# Substitutions in a minibinder against a Chloroflexota thioesterase superfamily protein

Target sequence: MPEGESRPLLIERPIVVRTYDIDFAHIVHNIVYFRWLEDLRSEILAGVLPIEEILATGISPILTRSEIDYRRPVRIGDGVVGRMWVAALSRTRWTLAAEIVVDGQVCAAARQSGYFADLKTLRAARVPERLRRAWESV

Starting minibinder: SEEAARREVNLEVAVQVSPLERVVFRFEGLPAALIADAILALGPETAYLRNERGETETIQVDKLTRDQVIEKILERA

Predicted complex (target, then binder):
Amino acid sequence: MPEGESRPLLIERPIVVRTYDIDFAHIVHNIVYFRWLEDLRSEILAGVLPIEEILATGISPILTRSEIDYRRPVRIGDGVVGRMWVAALSRTRWTLAAEIVVDGQVCAAARQSGYFADLKTLRAARVPERLRRAWESV
Amino acid sequence: SEEAARREVNLEVAVQVSPLERVVFRFEGLPAALIADAILALGPETAYLRNERGETETIQVDKLTRDQVIEKILERA
Repeated sequence: MPEGESRPLLIERPIVVRTYDIDFAHIVHNIVYFRWLEDLRSEILAGVLPIEEILATGISPILTRSEIDYRRPVRIGDGVVGRMWVAALSRTRWTLAAEIVVDGQVCAAARQSGYFADLKTLRAARVPERLRRAWESV
Repeated sequence: SEEAARREVNLEVAVQVSPLERVVFRFEGLPAALIADAILALGPETAYLRNERGETETIQVDKLTRDQVIEKILERA
């Protein structure tokens, strides 16, 4: 991790590896990591943009790119921690960074990015003010 | 076949999962079978493979068996 880089709105959560997450090699199936990332994203969003507000305004985040580097397999029985933070915000766009960690080692590193859309007009919308204020205050 | 499927490779795989969403996997020393299963779980029509030398290949995932996807991964890696 680069020294001096802030991690705004960082969350860290234990992740339970389930028996149905495991492939024939007793390793977490690679697609399962995206479910973990979605759970982390939902938790960040819930803290700054409640679902009621999304429904009322019609402004929703749209994921357009996911990049994940698989460095080490995660296995059944591993104590897994997921980390995620809001790495960048622009006028209409967002970038999340994430790490899947076992025993202090980053087993997978990810970035997910997209924009906010007005679902009524199908046009890009500004990042919601509540999220921007939260991101700038950290 | 089984032995080959366990061979660990480095590979970048890109998939367009919808008109709006692109997924890029970068695998660092993982078994070819696990890479194939990640691609197949997304169920794309097409995947784009790139090795460390920058050599690329487009594969028609919807027309290949799992073993054929593994073979393509091993050939490109």

All structures and binding outcomes here are computed predictions, not measurements.

## V24->W + L34->A

Will the target be bound less tightly after V24->W + L34->A?

Prediction: Yes, less tightly, so the start remains the working design. Binder V24 pairs its strand backbone with target S66 and I68, while L34, on the binder's second helix, touches target I27. The mutant cannot be placed reliably, and either substitution could be responsible.

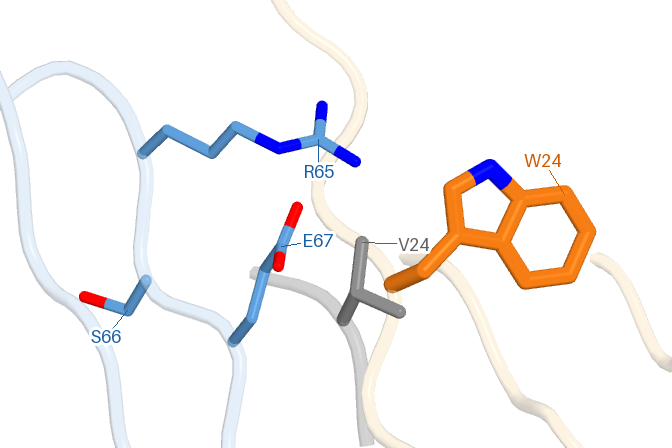
V24->W is overlaid on the earlier pose near target R65, S66 and E67, with the old side chain gray, the new orange and target residues blue. Each close-up shows one of several predicted models, with close polar atoms joined by dashes; the text goes by what most predictions agree on, which may be fewer bonds.

## R26->L

Is R26->L an improvement or a regression in binding?

Prediction: A regression. Binder R26 forms salt bridges from the strand to target E67 and D69. Leucine cannot make these, which may explain why no dependable pose emerges.

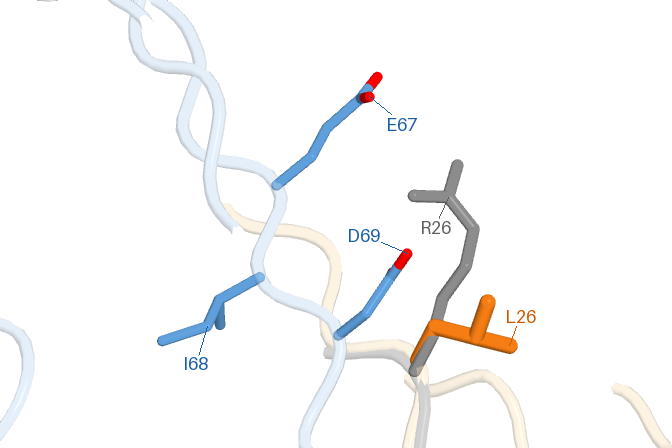
R26->L is overlaid on the earlier pose beside target E67, I68 and D69.

## R22->P

True or false: R22->P weakens binding.

Prediction: True. The backbone of binder R22 hydrogen-bonds with target T64 and S66. Proline lacks an amide hydrogen and probably disrupts this strand pairing, though the mutant's placement is uncertain.

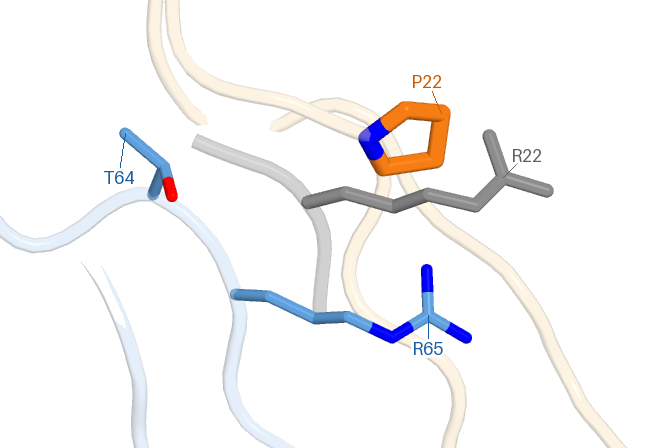
R22->P is overlaid on the earlier pose beside target T64 and R65.

## V23->I + V24->Q

Does V23->I + V24->Q loosen the hold on the target?

Prediction: Yes. On the binder strand, V23 rests against target F34 and V24 against target E67. Both replacements are larger, but without a trustworthy pose the cause stays open.

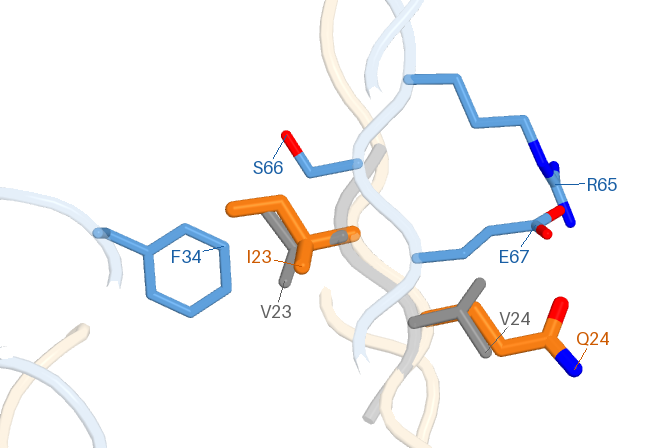
V23->I + V24->Q is overlaid on the earlier pose near target F34, R65, S66 and E67.

## L30->Y

Does L30->Y improve on the working design or fall behind it?

Prediction: A large improvement, and it is carried forward. Binder L30, late in the strand, lies against target Y70. Tyrosine keeps that contact, adds target N30, R72 and P73, and hydrogen-bonds to the R72 backbone. Its ring appears to fill space that leucine leaves empty.

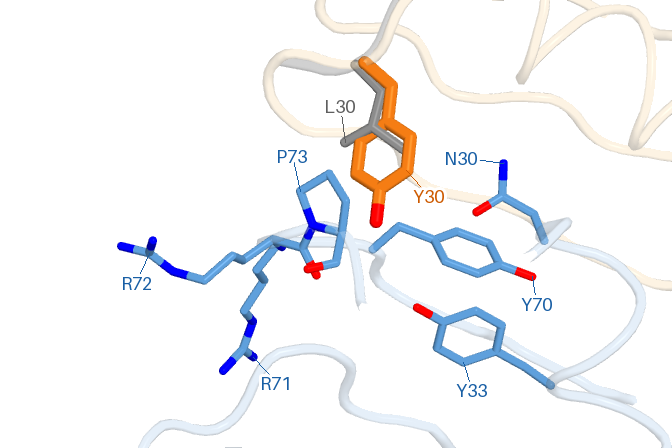
L30->Y is shown among target N30, Y70, R72 and P73.

## R26->V

True or false: R26->V makes a weaker binder.

Prediction: True, far weaker. Valine preserves the backbone bonds to target I68 and Y70 but loses the salt bridges to E67 and D69. Together with the leucine result, this suggests that the acidic pair needs a positive partner.

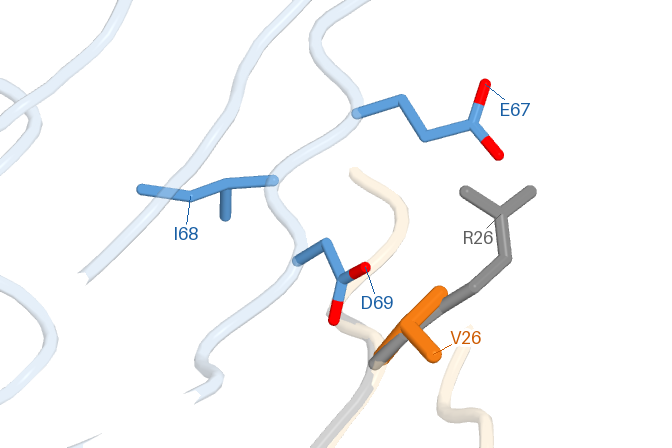
R26->V is shown opposite target E67, I68 and D69.

## R22->S + A38->H

Will the target be held less tightly after R22->S + A38->H?

Prediction: Yes, much less tightly. Serine maintains the strand pairing. On the binder helix, A38 only grazes target N30, whereas histidine hydrogen-bonds to it. Binder Y30 meanwhile loses target N30 and R72, so histidine may be displacing it, although neither substitution is tested alone.

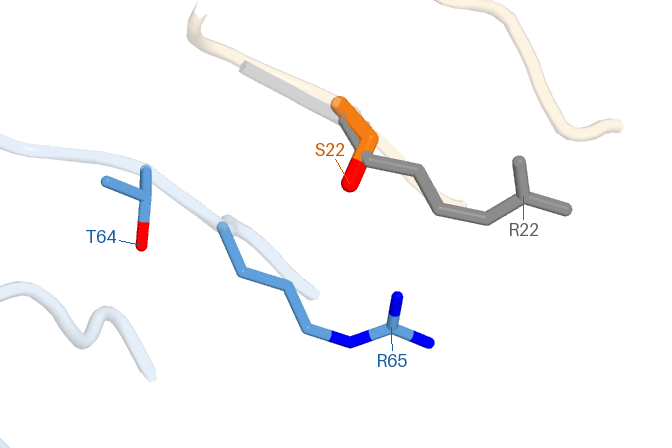
R22->S is shown beside target T64 and R65.

## F25->Q

For binding, is F25->Q a gain or a loss?

Prediction: A large loss. Binder F25 sits mid-strand against target F34 and Y70. Glutamine touches both, reaches target I68 and hydrogen-bonds to Y70, but burying a polar amide in this hydrophobic patch is probably costly. Binder Y30 also loses its bond to target R72.

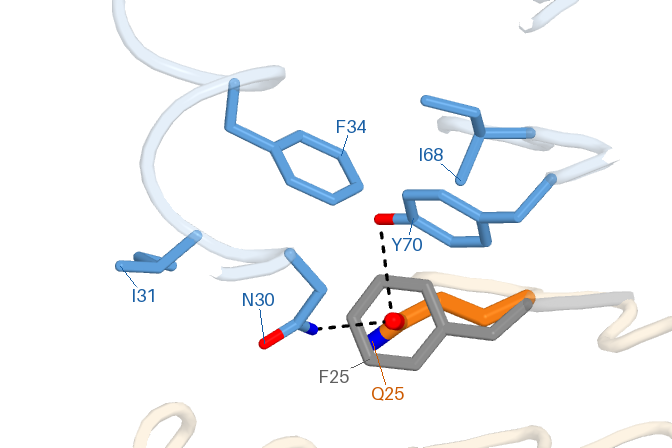
F25->Q is shown among target F34, I68 and Y70.

## L20->F + E21->Q

True or false: L20->F + E21->Q reduces affinity.

Prediction: True. Binder loop position 20 skims target L63 and T64 before and after, and position 21 stays against both. Binder L34 loses contact with target D23, but these small shifts offer no clear explanation.

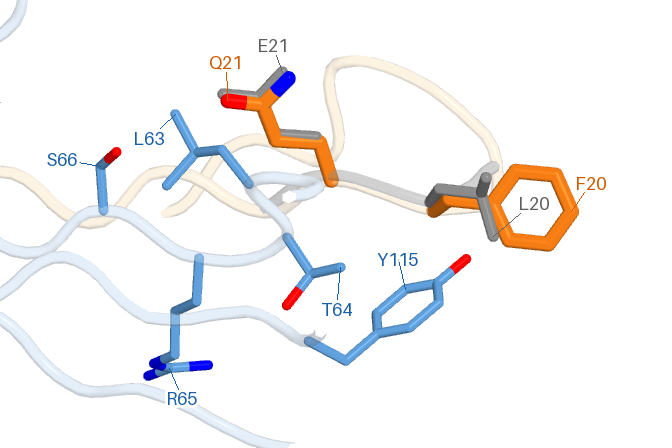
L20->F + E21->Q is shown near target L63, T64 and Y115.

## R22->S + F25->M

Will binding be looser after R22->S + F25->M?

Prediction: No, far tighter, and this mutant becomes the working design. Serine replaces a like-charge approach to target R65 with a hydrogen bond. Methionine retains target F34 and Y70 and adds I68, plausibly because it is flexible as well as nonpolar. This comparison cannot divide the credit.

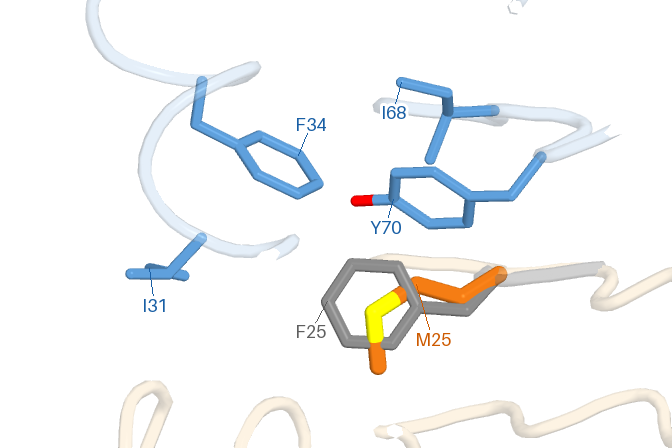
F25->M is shown among target I31, F34, I68 and Y70.

## L42->K

Is L42->K an improvement or a regression?

Prediction: Neither; it binds on par and is not kept. On the binder helix, L42 touches target I31, and lysine touches both I31 and F34. Its hydrocarbon stem may stand in for leucine.

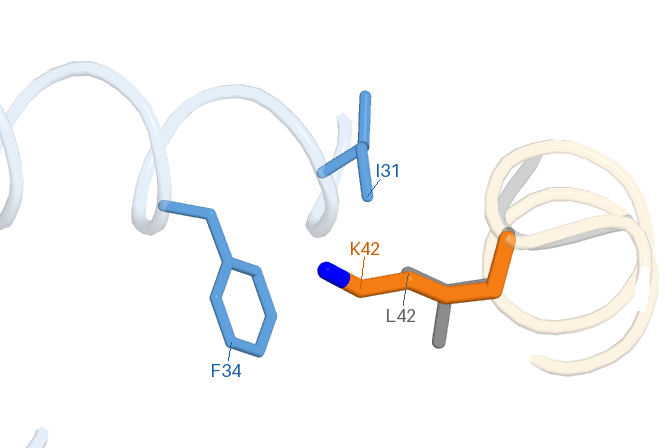
L42->K is shown beside target I31 and F34.

## L20->F + Y30->F

True or false: L20->F + Y30->F weakens binding.

Prediction: False; binding barely shifts. Binder position 20 remains peripheral. Binder F30 loses the hydrogen bond to target R72 but still contacts target N30, Y70 and P73, suggesting that the ring matters more than the hydroxyl. The working design keeps Y30.

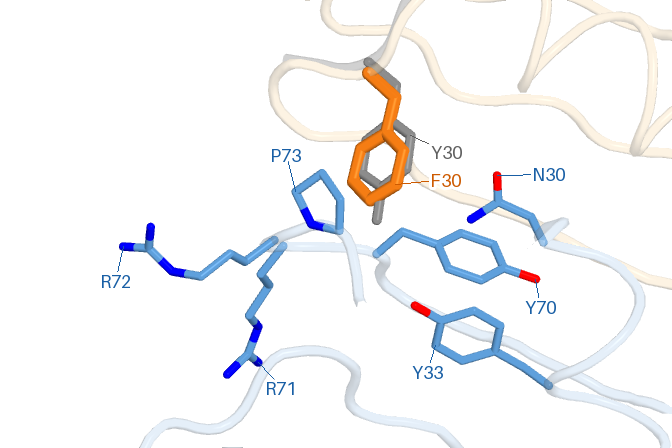
Y30->F is shown among target N30, Y70, R72 and P73.

## S22->R + L34->E

Is the target bound less tightly after S22->R + L34->E?

Prediction: No, about equally tightly, and neither substitution is kept. Arginine gives up serine's hydrogen bond to target R65, and glutamate sits near target D23 while still touching I27. Tolerance of both like-charge pairings hints that binder M25 contributes more than S22 to their joint gain.

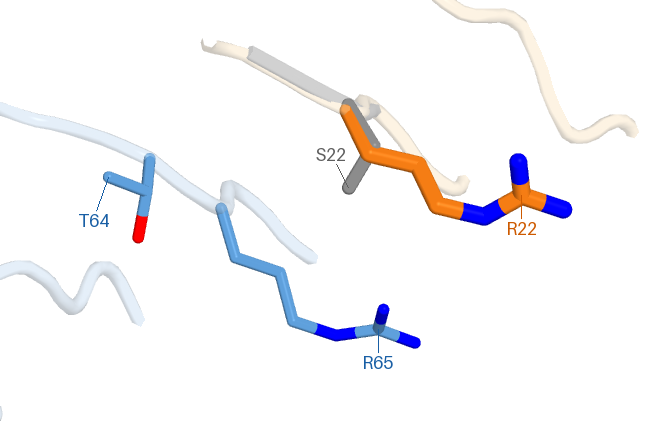
S22->R is shown beside target T64 and R65.

## E21->D + M25->L

Is E21->D + M25->L a step forward or back in binding?

Prediction: A step back. The shorter aspartate hardly reaches target T64, on which binder E21 rests. Leucine keeps target F34 and Y70 but misses I68, perhaps because of its branched shape. Either loss could matter.

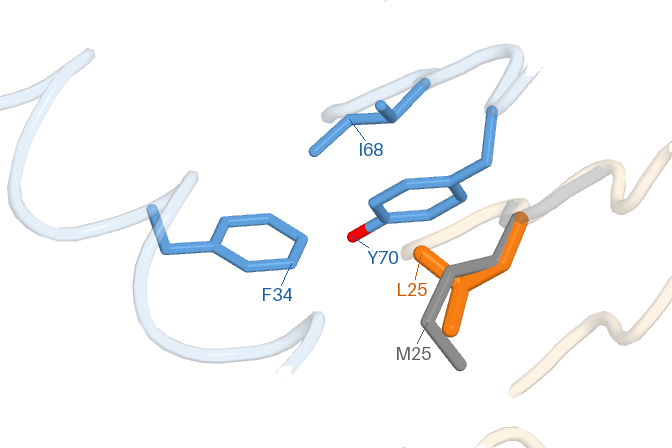
M25->L is shown against target F34, I68 and Y70.

## L34->F

True or false: L34->F makes a weaker binder.

Prediction: False; binding is much the same, and leucine stays. The ring retains target I27 and trades D23 for V28, H29 and N30. However, binder M25 loses target F34, and binder F27 and Y30 lose target N30, so gains and losses may cancel.

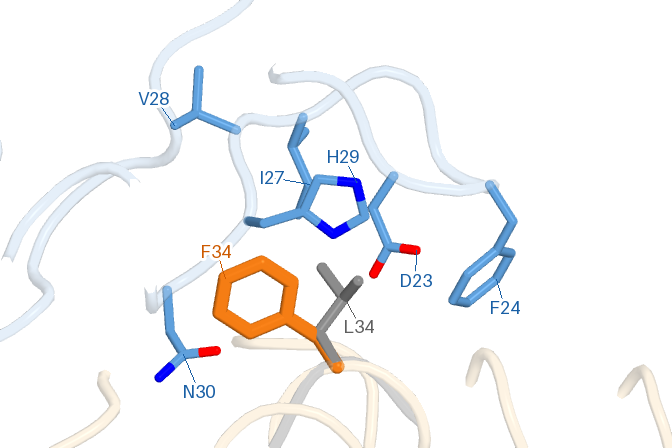
L34->F is shown near target D23, I27, V28, H29 and N30.

## V23->S + E28->S

Will V23->S + E28->S loosen binding?

Prediction: Yes. At binder position 23, serine nearly loses valine's contact with target F34. At 28, it keeps the backbone bond to target Y70 but no longer lies against R71. Reduced packing along the strand is a likely cause.

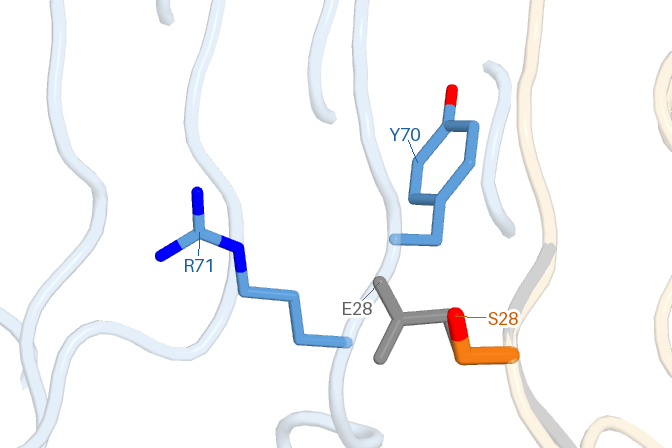
E28->S is shown beside target Y70 and R71.

## E28->F

Does the E28->F mutant bind better or worse than the working design?

Prediction: Neither, so E28 stays. Phenylalanine preserves the backbone bond to target Y70 and the contact with R71, and adds D69. Negative charge seems unnecessary at this binder position.

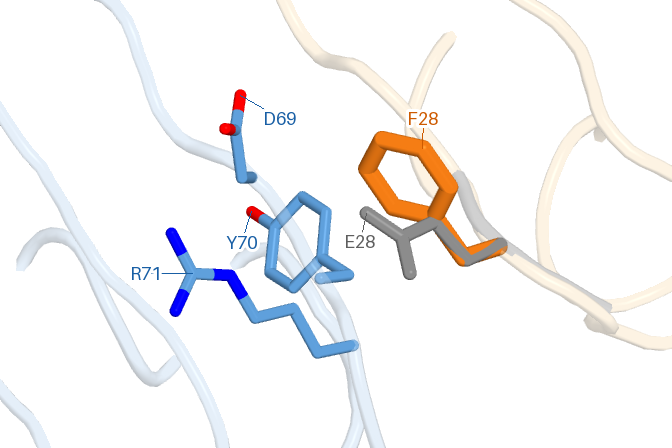
E28->F is shown beside target D69, Y70 and R71.

## F27->Q + L34->Q

True or false: F27->Q + L34->Q lowers affinity.

Prediction: False; affinity hardly moves, and the working design stands. Binder Q27 keeps target Y70 but loses N30. Binder Q34 adds hydrogen bonds to target D23 and the backbones of V28 and N30, which may merely repay the cost of displacing water.

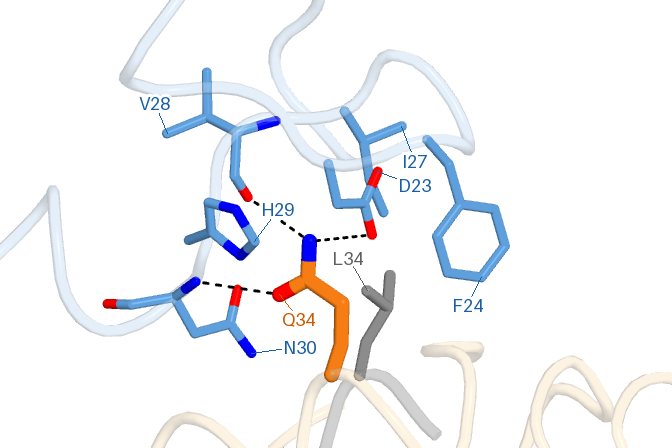
L34->Q is shown near target D23, I27, V28, H29 and N30.

## A33->G + L34->S

Will the target be bound less tightly after A33->G + L34->S?

Prediction: No, more tightly, and both substitutions are kept. Binder position 33 only brushes target F24 either way, while serine exchanges leucine's packing against target D23 and I27 for a hydrogen bond to D23. Binder A5 and R6 now reach target F24, and binder P31 meets target A25. The smaller residues may together let this target loop settle closer.

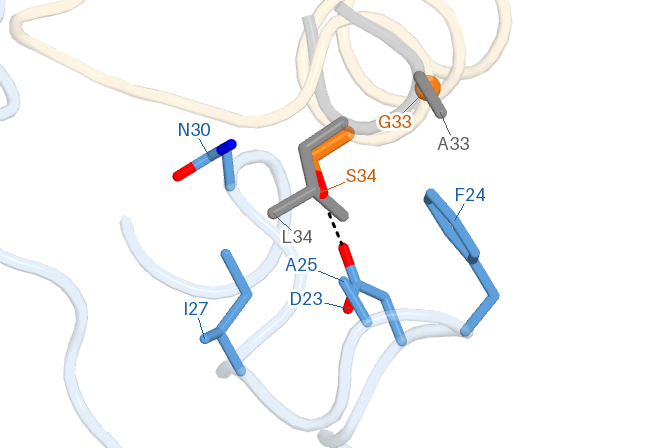
A33->G + L34->S is shown near target D23, F24, A25 and I27.

## What this target wants from a binder

The best design carries R22->S + F25->M + L30->Y + A33->G + L34->S and is predicted to bind far better than the start.

Its sequence: SEEAARREVNLEVAVQVSPLESVVMRFEGYPAGSIADAILALGPETAYLRNERGETETIQVDKLTRDQVIEKILERA

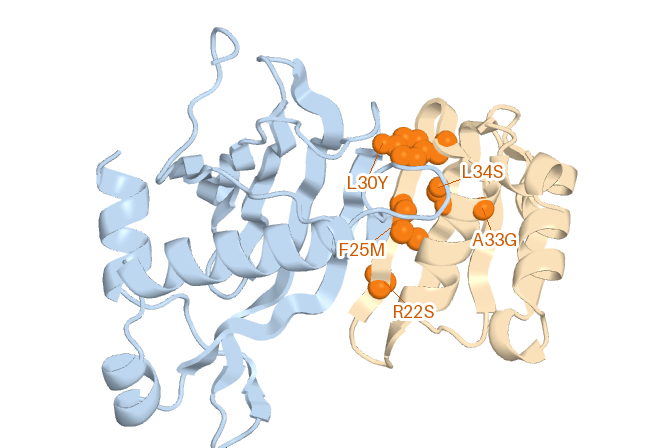
The final complex shows the target in pale blue and the binder in pale orange, with side chains that differ from the start as orange spheres.

The predictions favor a binder strand whose positions 22, 24, 26 and 28 pair with the target backbone from T64 to Y70. Along it, they favor flexible, nonpolar methionine at 25 against target F34, I68 and Y70, arginine at 26 for target E67 and D69, and an aromatic ring at 30 near target Y70 and P73. Small residues at binder 33 and 34 are favored as a pair, while 28 and 42 each tolerate a quite different side chain.

The predictions disfavor proline at binder 22, a polar amide at 25 and aliphatic replacements for R26. Paired substitutions also suggest caution about enlarging binder 24 or 38, or shortening 21, 23 or 28. Extra hydrogen bonds alone are a poor guide to predicted affinity, especially when they come at the expense of contacts around binder 25 and 30.